This site asks a binder to cover an exposed patch of greasy side chains while satisfying the charges and backbone groups along its edge. The target is the sulfur carrier subunit of molybdopterin synthase from Chitinophagaceae, and the binder is a nanobody. Every structure and outcome here comes from prediction, with nothing measured in an assay.

Target sequence: MQSFFRVKGQMMETTILFFGQLTDITGKSSIVFDTTGIQDTDQLKEKLYETYPALRNSKYIIAIDKELIAQAGKIKPGATIAFLPPFSGG

Starting nanobody: QVQLQESGGGLVQAGGSLRLSCAASERLDSLAVMGWFRQGPGKEREFAAAIALRIDIRYYADSVKGRFTISRDNDKNTVYLQMNSLKPDDTAVYYCAAALRLRSWELDEESEYDYWGQGTQVTVSS

Structure prediction before any mutation:
């Protein structure tokens, strides 16, 4: 009889929101993304580019829990992270 | 034209709280952003907090983060600044500002705001 692996305490998932034209790249306005081992938003970006390569060529800024960040922000369990496209004039 | 009227300023002891209000002459859903700036005695006017109204995204100056909270009431066309744990350095005239559109995500830049209120005095005594 083989032992089953127990997977616990190793997974972290983060809700990620995409606004505006960014949804054309992801196909979704919201995803639950595996952020296991991802410490901050710079690392998150690199992982997202593996799934959504066109995102790398897009301009955006990031908010964590509805608050804009100016630099890489730490990702805590349960956080919601929003990707916001730049404004077009008007 | 957007007209802005601040209220809620006053005198408070250090460690106390105040809530400022800014009533807009337009519906909040027609505005892209509202923010709060402040000018202390002998200082340049500086950014305190802003809210991008369409998507409910907030931004704070480091000096107030964790102590001040910006919020809104769409039914009253009003944005609030809840100021907690006040310090003497928070003494300033507080100005409400607004714009119909954002030109960038530089919410702390005065040039992003086209309309300004007259200001309300907040004095924090030690």
């Amino acid at each position: 009889m083989q032992s089953f692996f127990r997977v616990k305490g190793q997974m972290m998932e983060t809700t990620i929101l995409f606004f505006g034209q960014l949804t054309d790249i992801t196909g979704k306005s919201s995803i639950v993304f595996d952020t296991t081992g991802i410490q901050d938003t710079d690392q998150l970006k690199e992982k997202l580019y593996e799934t959504y390569p066109a995102l790398r060529n897009s301009k955006y800024i990031i908010a964590i829990d509805k608050e804009l960040i100016a630099q890489a922000g730490k990702i805590k369990p349960g956080a919601t992270i929003a990707f916001l496209p730049p404004f077009s004039g008007g | 034209q957007v007209q802005l009227q601040e209220s809620g300023g006053g005198l408070v002891q250090a460690g106390g709280s105040l809530r400022l209000s800014c009533a807009a002459s337009e519906r909040l859903d027609s505005l892209a952003v509202m923010g709060w700036f402040r000018q202390g005695p002998g200082k340049e006017r500086e950014f305190a907090a802003a809210i991008a109204l369409r998507i409910d995204i907030r931004y704070y100056a480091d000096s107030v983060k964790g102590r001040f909270t910006i919020s809104r009431d769409n039914d009253k066309n009003t944005v609030y600044l809840q100021m907690n744990s006040l310090k003497p350095d928070d003494t300033a005239v507080y100005y409400c500002a607004a714009a119909l559109r954002l030109r960038s995500w530089e919410l702390d830049e005065e040039s992003e705001y086209d309309y300004w209120g007259q200001g309300t005095q907040v004095t924090v005594s030690s």

Numbering is sequential along each chain and follows no antibody scheme. The hydrophobic patch comprises target F19, I61 and L84, in strands, and L68 and F87, in loops. Beside it lie the target's charged D65, K66 and E67.

The binder's CDR2 makes backbone hydrogen bonds from R58 to target K66 and L68, while binder D56, I57 and Y59 add side-chain contacts and framework Y60 rests against target E67. CDR3 contributes L102, W105 and L107. Each round modifies the template, the best design so far, beginning with this one.

## Round 1: positions 55 and 107

With I to V at position 55 and L to F at position 107, the binder is predicted to be a weaker hit than the template. Binder I55 in CDR2 only grazes target F19 and L84, while L107 in CDR3 lies against target L68. The variant cannot be placed reliably, so its contacts are unknown. Valine may fall short or phenylalanine may crowd its neighbours, but the pair cannot be separated. The template stays.

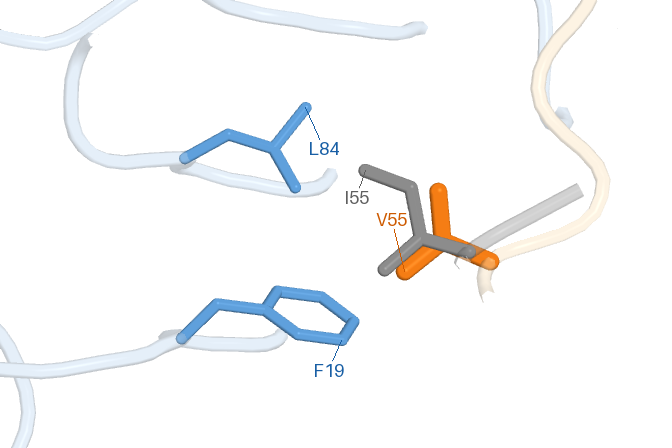
I to V at position 55 beside target F19 and L84, with the old side chain gray, the new one orange and target residues blue. These views use one predicted model apiece and draw its polar contacts as dashes; the text counts only contacts that most of the models share.

## Round 2: positions 101 and 110

The predicted effect of R to K at position 101 and E to R at position 110 is roughly neutral. Both lie in CDR3. Binder R101 brushes the target's terminal G90, and lysine keeps the charge while settling more fully against it. Position 110 has no lasting contact with either charge, which may be why the reversal is tolerated. Neither substitution is kept.

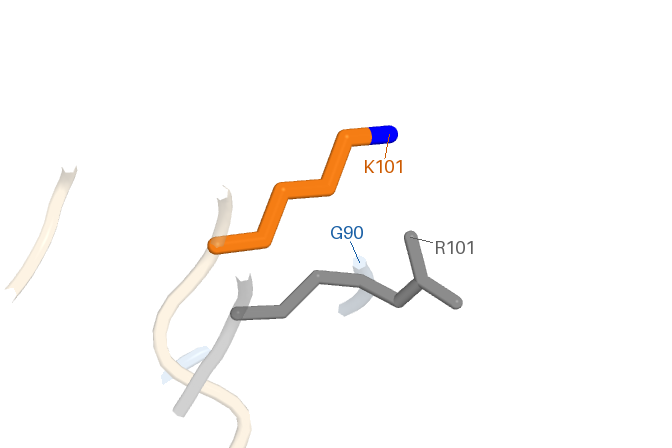
R to K at position 101, near target G90.

## Round 3: positions 59 and 102

Substituting Y to D at position 59 and L to V at position 102 greatly weakens predicted binding. In the template, binder Y59 covers target L68 and binder L102 meets target F87. The variant has no dependable pose. A carboxylate is a poor partner for leucine and valine has less reach, so either could be responsible. Both are dropped.

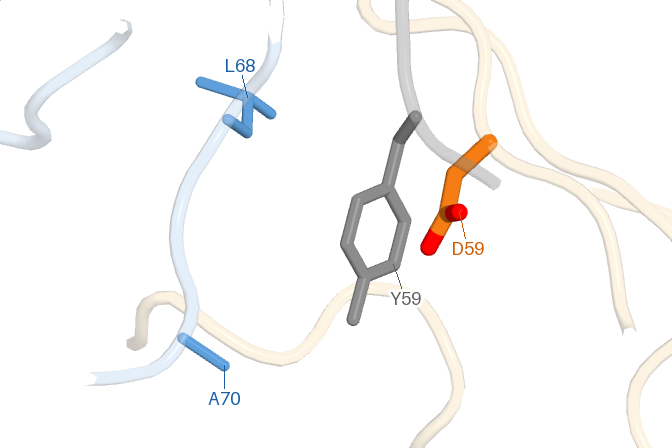
Y to D at position 59, with target L68 and A70.

## Round 4: positions 55 and 57

The binder carrying I to V at position 55 and I to F at position 57 is predicted to be a far weaker hit. Binder I57 nestles among target A63, K66, L68 and L84, whereas I55 is peripheral. No convincing complex emerges for the variant. A rigid ring may not fit the space isoleucine fills, though the valine, again untested alone, could share the blame. The template is unchanged.

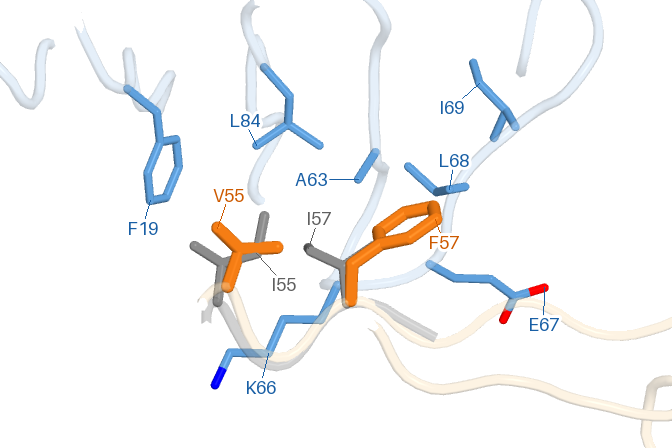
I to F at position 57 and I to V at position 55, overlaid on the earlier pose near target F19, A63, K66, L68 and L84.

## Round 5: position 32

The effect of A to G at position 32 on predicted binding is positive. This CDR1 residue has no persistent contact with the target before or after, so contacts do not explain the gain. Removing the methyl group might free the backbone or make room for neighbouring loops. The G32 design becomes the template.

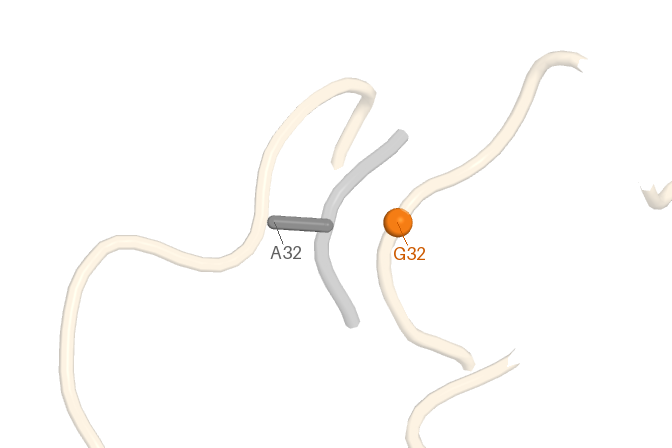
A to G at position 32, with no target residue close enough to draw.

## Round 6: positions 59 and 107

Together, Y to F at position 59 and L to I at position 107 sharply weaken predicted binding. Both original side chains touch target L68, and the variant's placement is too uncertain to interpret. These are conservative changes, one removing a hydroxyl and the other moving a branch point. That suggests hydrophobicity alone is insufficient around target L68, although we cannot tell which change matters. Neither is retained.

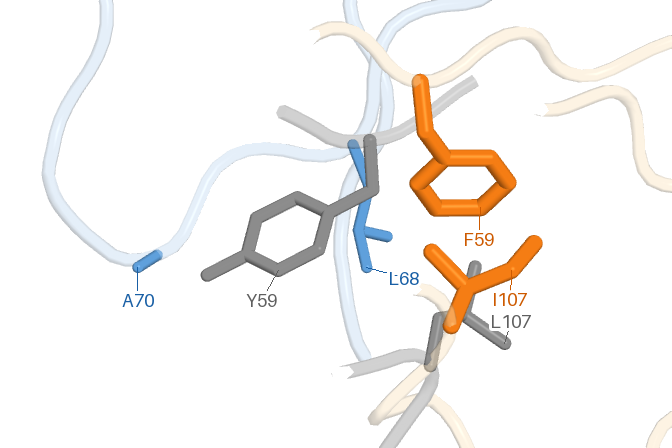
Y to F at position 59 and L to I at position 107, with target L68 and A70.

## Round 7: position 102

With L to W at position 102, the binder is predicted to be a much weaker hit than the template. Tryptophan still meets target F87, as leucine does, but binder L107 loses its contact with target L68. The bulky indole probably disturbs how CDR3 sits, so an appealing aromatic pairing comes at a cost elsewhere. Leucine stays.

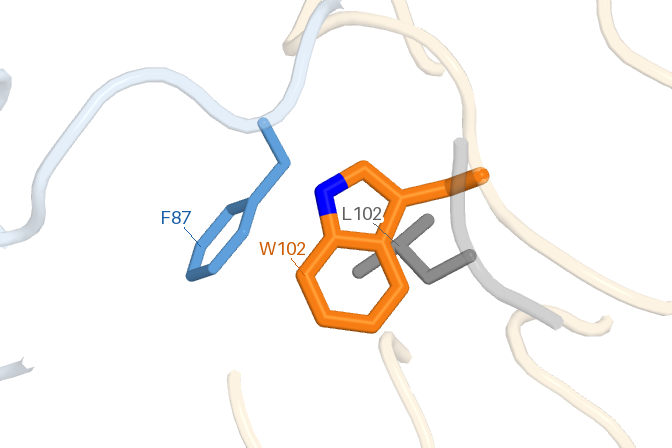
L to W at position 102, against target F87.

## Round 8: positions 56 and 58

The predicted effect of D to G at position 56 and R to I at position 58 is negative. Binder D56 lies against target K66 and forms a salt bridge with it, whereas glycine makes only glancing contact. Isoleucine at 58 preserves the backbone hydrogen bonds to target K66 and L68, which need no particular side chain. The lost ion pair is the likelier cause, though it is not isolated. The template stands.

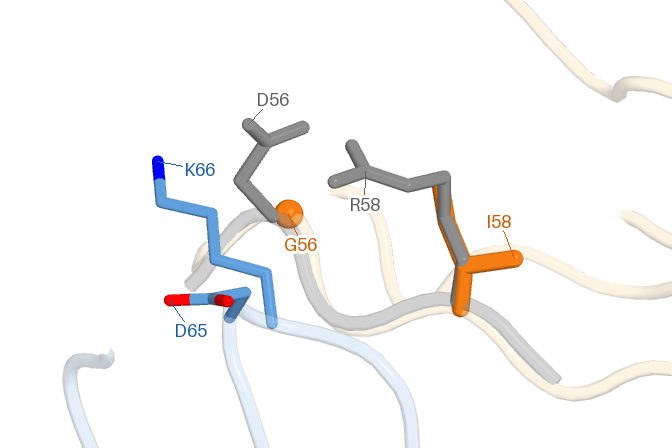
D to G at position 56 and R to I at position 58, beside target D65 and K66.

## Round 9: position 55

Substituting I to L at position 55 strengthens predicted binding. Where isoleucine skims target F19 and L84, leucine makes firm contact with F19. Binder I57 also regains its contact with target L84, seen in the starting design. Leucine has the same volume but branches farther from the backbone, which plausibly lets it reach the ring while leaving its neighbour room. L55 joins G32 in the template.

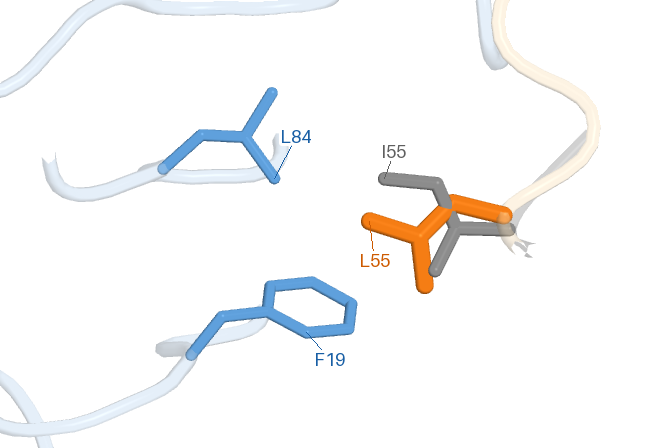
I to L at position 55, with target F19 and L84.

## Round 10: position 103

The binder with R to M at position 103 is predicted to be a far weaker hit. Binder R103, in CDR3, only just reaches target F87, yet the methionine variant finds no reliable pose. So slight a contact does not account for the loss. Arginine may help organise the loop or contribute through its charge, and it is kept.

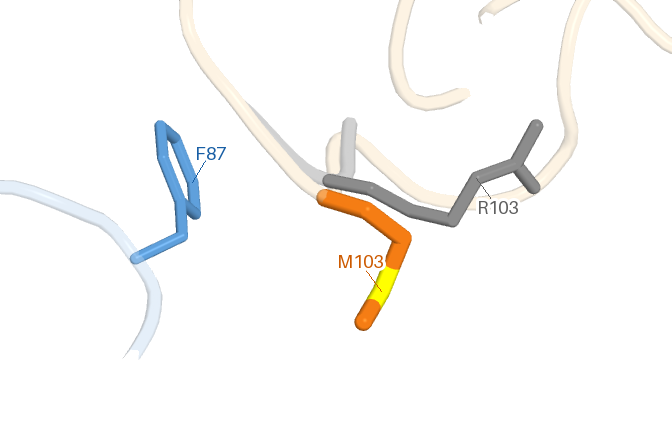
R to M at position 103, overlaid on the earlier pose beside target F87.

## Round 11: positions 31 and 54

The effect of L to I at position 31 and R to E at position 54 on predicted binding is positive. Neither the CDR1 position nor the CDR2 position holds a contact with the target, before or after, and binder I57 actually loses touch with target A63. The contacts therefore offer no explanation. Loop shape or overall charge may be involved, but neither substitution can be credited alone. Both enter the template.

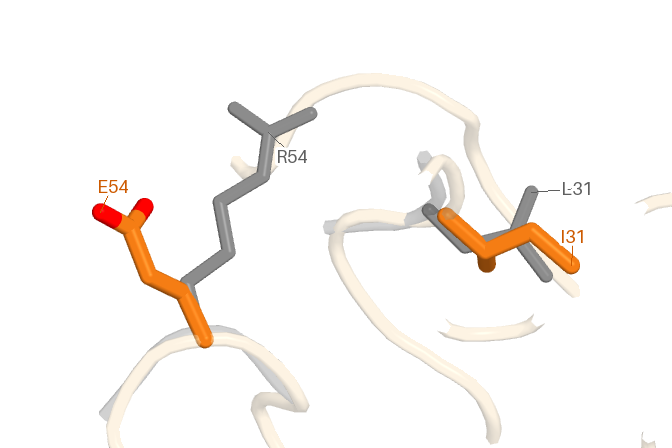
L to I at position 31 and R to E at position 54, with no target residue near enough to show.

## Round 12: position 30

Introducing S to D at position 30 weakens predicted binding. Neither side chain engages the target from this CDR1 position, so the cause is presumably indirect, perhaps a change in the loop's preferred shape. Added negative charge is evidently no general recipe. Serine remains.

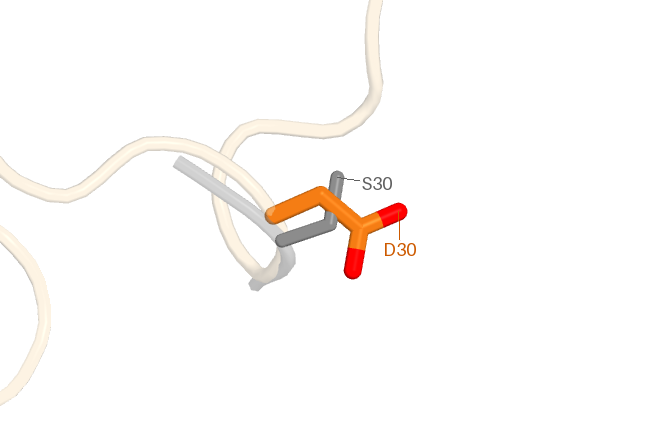
S to D at position 30, with no target residue within drawing range.

## Round 13: positions 30 and 105

With S to G at position 30 and W to L at position 105, the binder is predicted to be a much weaker hit. Binder S30 is away from the target, but W105 spans target I61, L68, L84 and F87 and hydrogen bonds to the backbone of target P85. The variant cannot be docked with confidence. Leucine lacks both the indole's breadth and its NH, making it the main suspect, though the glycine may contribute. Both are discarded.

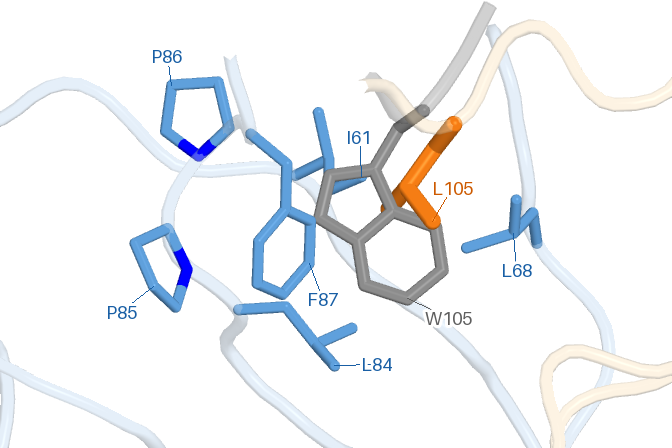
W to L at position 105, among target I61, L68, L84, P85 and F87.

## Round 14: position 55

The predicted effect of L to F at position 55 is negative. Phenylalanine keeps leucine's contact with target F19 and extends to target L84 and F87, while binder I57 recovers target A63. The wider contact does not explain the loss, though the ring may fit only with some strain. Alongside isoleucine and leucine, it suggests that shape matters more than surface area here. The template keeps L55.

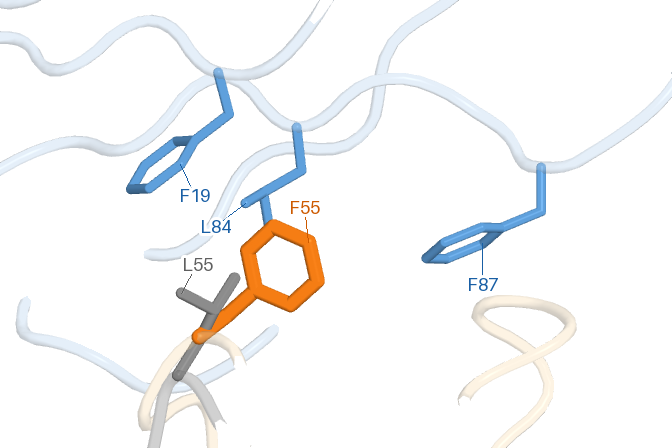
L to F at position 55, with target F19, L84 and F87.

## Round 15: position 59

Substituting Y to S at position 59 greatly weakens predicted binding. Tyrosine rests on target L68, whereas serine makes no sustained contact and the binder shifts its pose. This single substitution shows that the position matters in the model, probably because the ring helps seat CDR2. The earlier aspartate and phenylalanine variants are consistent with a preference for tyrosine, although each carried another change. Y59 stays.

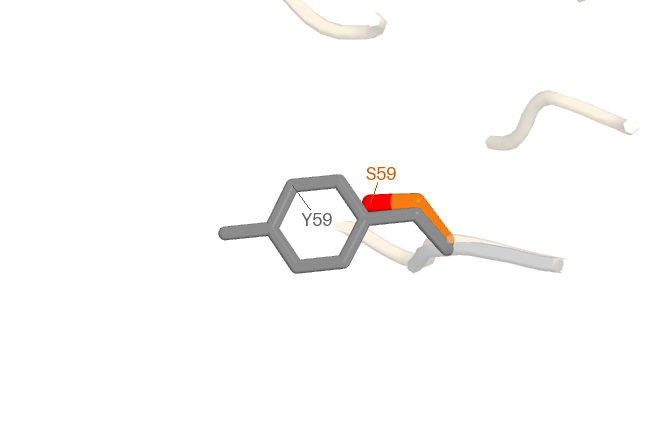
Y to S at position 59, with the old binder overlaid on the new pose and no target residue close enough to draw.

## Round 16: positions 103 and 105

The binder with R to L at position 103 and W to K at position 105 is predicted to be a far weaker hit. It gives up arginine's light touch on target F87 and tryptophan's broad hold on the patch, and no trustworthy pose results. Lysine would bring a charge into greasy surroundings, but replacing R103 alone with methionine is already very costly, so either change might suffice. Neither is adopted.

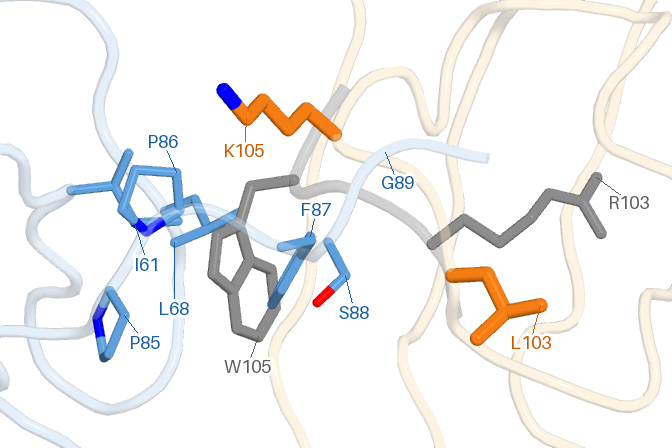
W to K at position 105 and R to L at position 103, near target I61, L68, P85, P86 and F87.

## The resulting design

The best design is the template from round 11, carrying L to I at position 31, A to G at position 32, R to E at position 54 and I to L at position 55. Its predicted binding is far better than the start's, with moderate confidence in the modelled interface. The starting contacts largely persist, with binder L55 now against target F19 and binder R58 also hydrogen bonding to the backbone of target D65.

Final nanobody: QVQLQESGGGLVQAGGSLRLSCAASERLDSIGVMGWFRQGPGKEREFAAAIALELDIRYYADSVKGRFTISRDNDKNTVYLQMNSLKPDDTAVYYCAAALRLRSWELDEESEYDYWGQGTQVTVSS

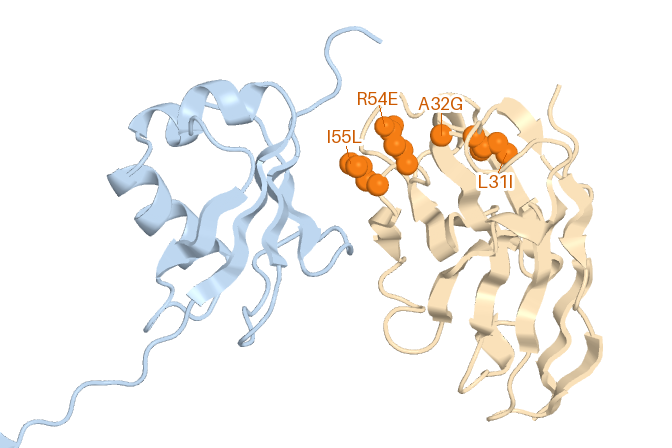
The final complex, with the target pale blue, the binder pale orange and side chains that differ from the start as orange spheres.

The predictions favor a binder that covers this target's hydrophobic patch with closely fitted side chains. In CDR2, that means leucine at 55 for target F19, isoleucine at 57 between target L68 and L84, and tyrosine at 59 over L68. Along the polar edge they favor aspartate at 56 for target K66, with the backbone at 58 paired to the target's and framework Y60 against target E67. In CDR3, they favor tryptophan at 105 across the patch, leucines at 102 and 107 for target F87 and L68, and arginine at 103 despite its marginal contact. The preferences at 56, 57, 105 and 107 rest on contacts and paired substitutions, so they are less certain, and position 60 is never varied.

Away from the interface, the predictions favor binder G32 and the combination of I31 and E54. They argue against aromatic bulk at 55 or 102, a small polar residue at 59, methionine at 103 and aspartate at 30, and against assuming that more contact means stronger predicted binding.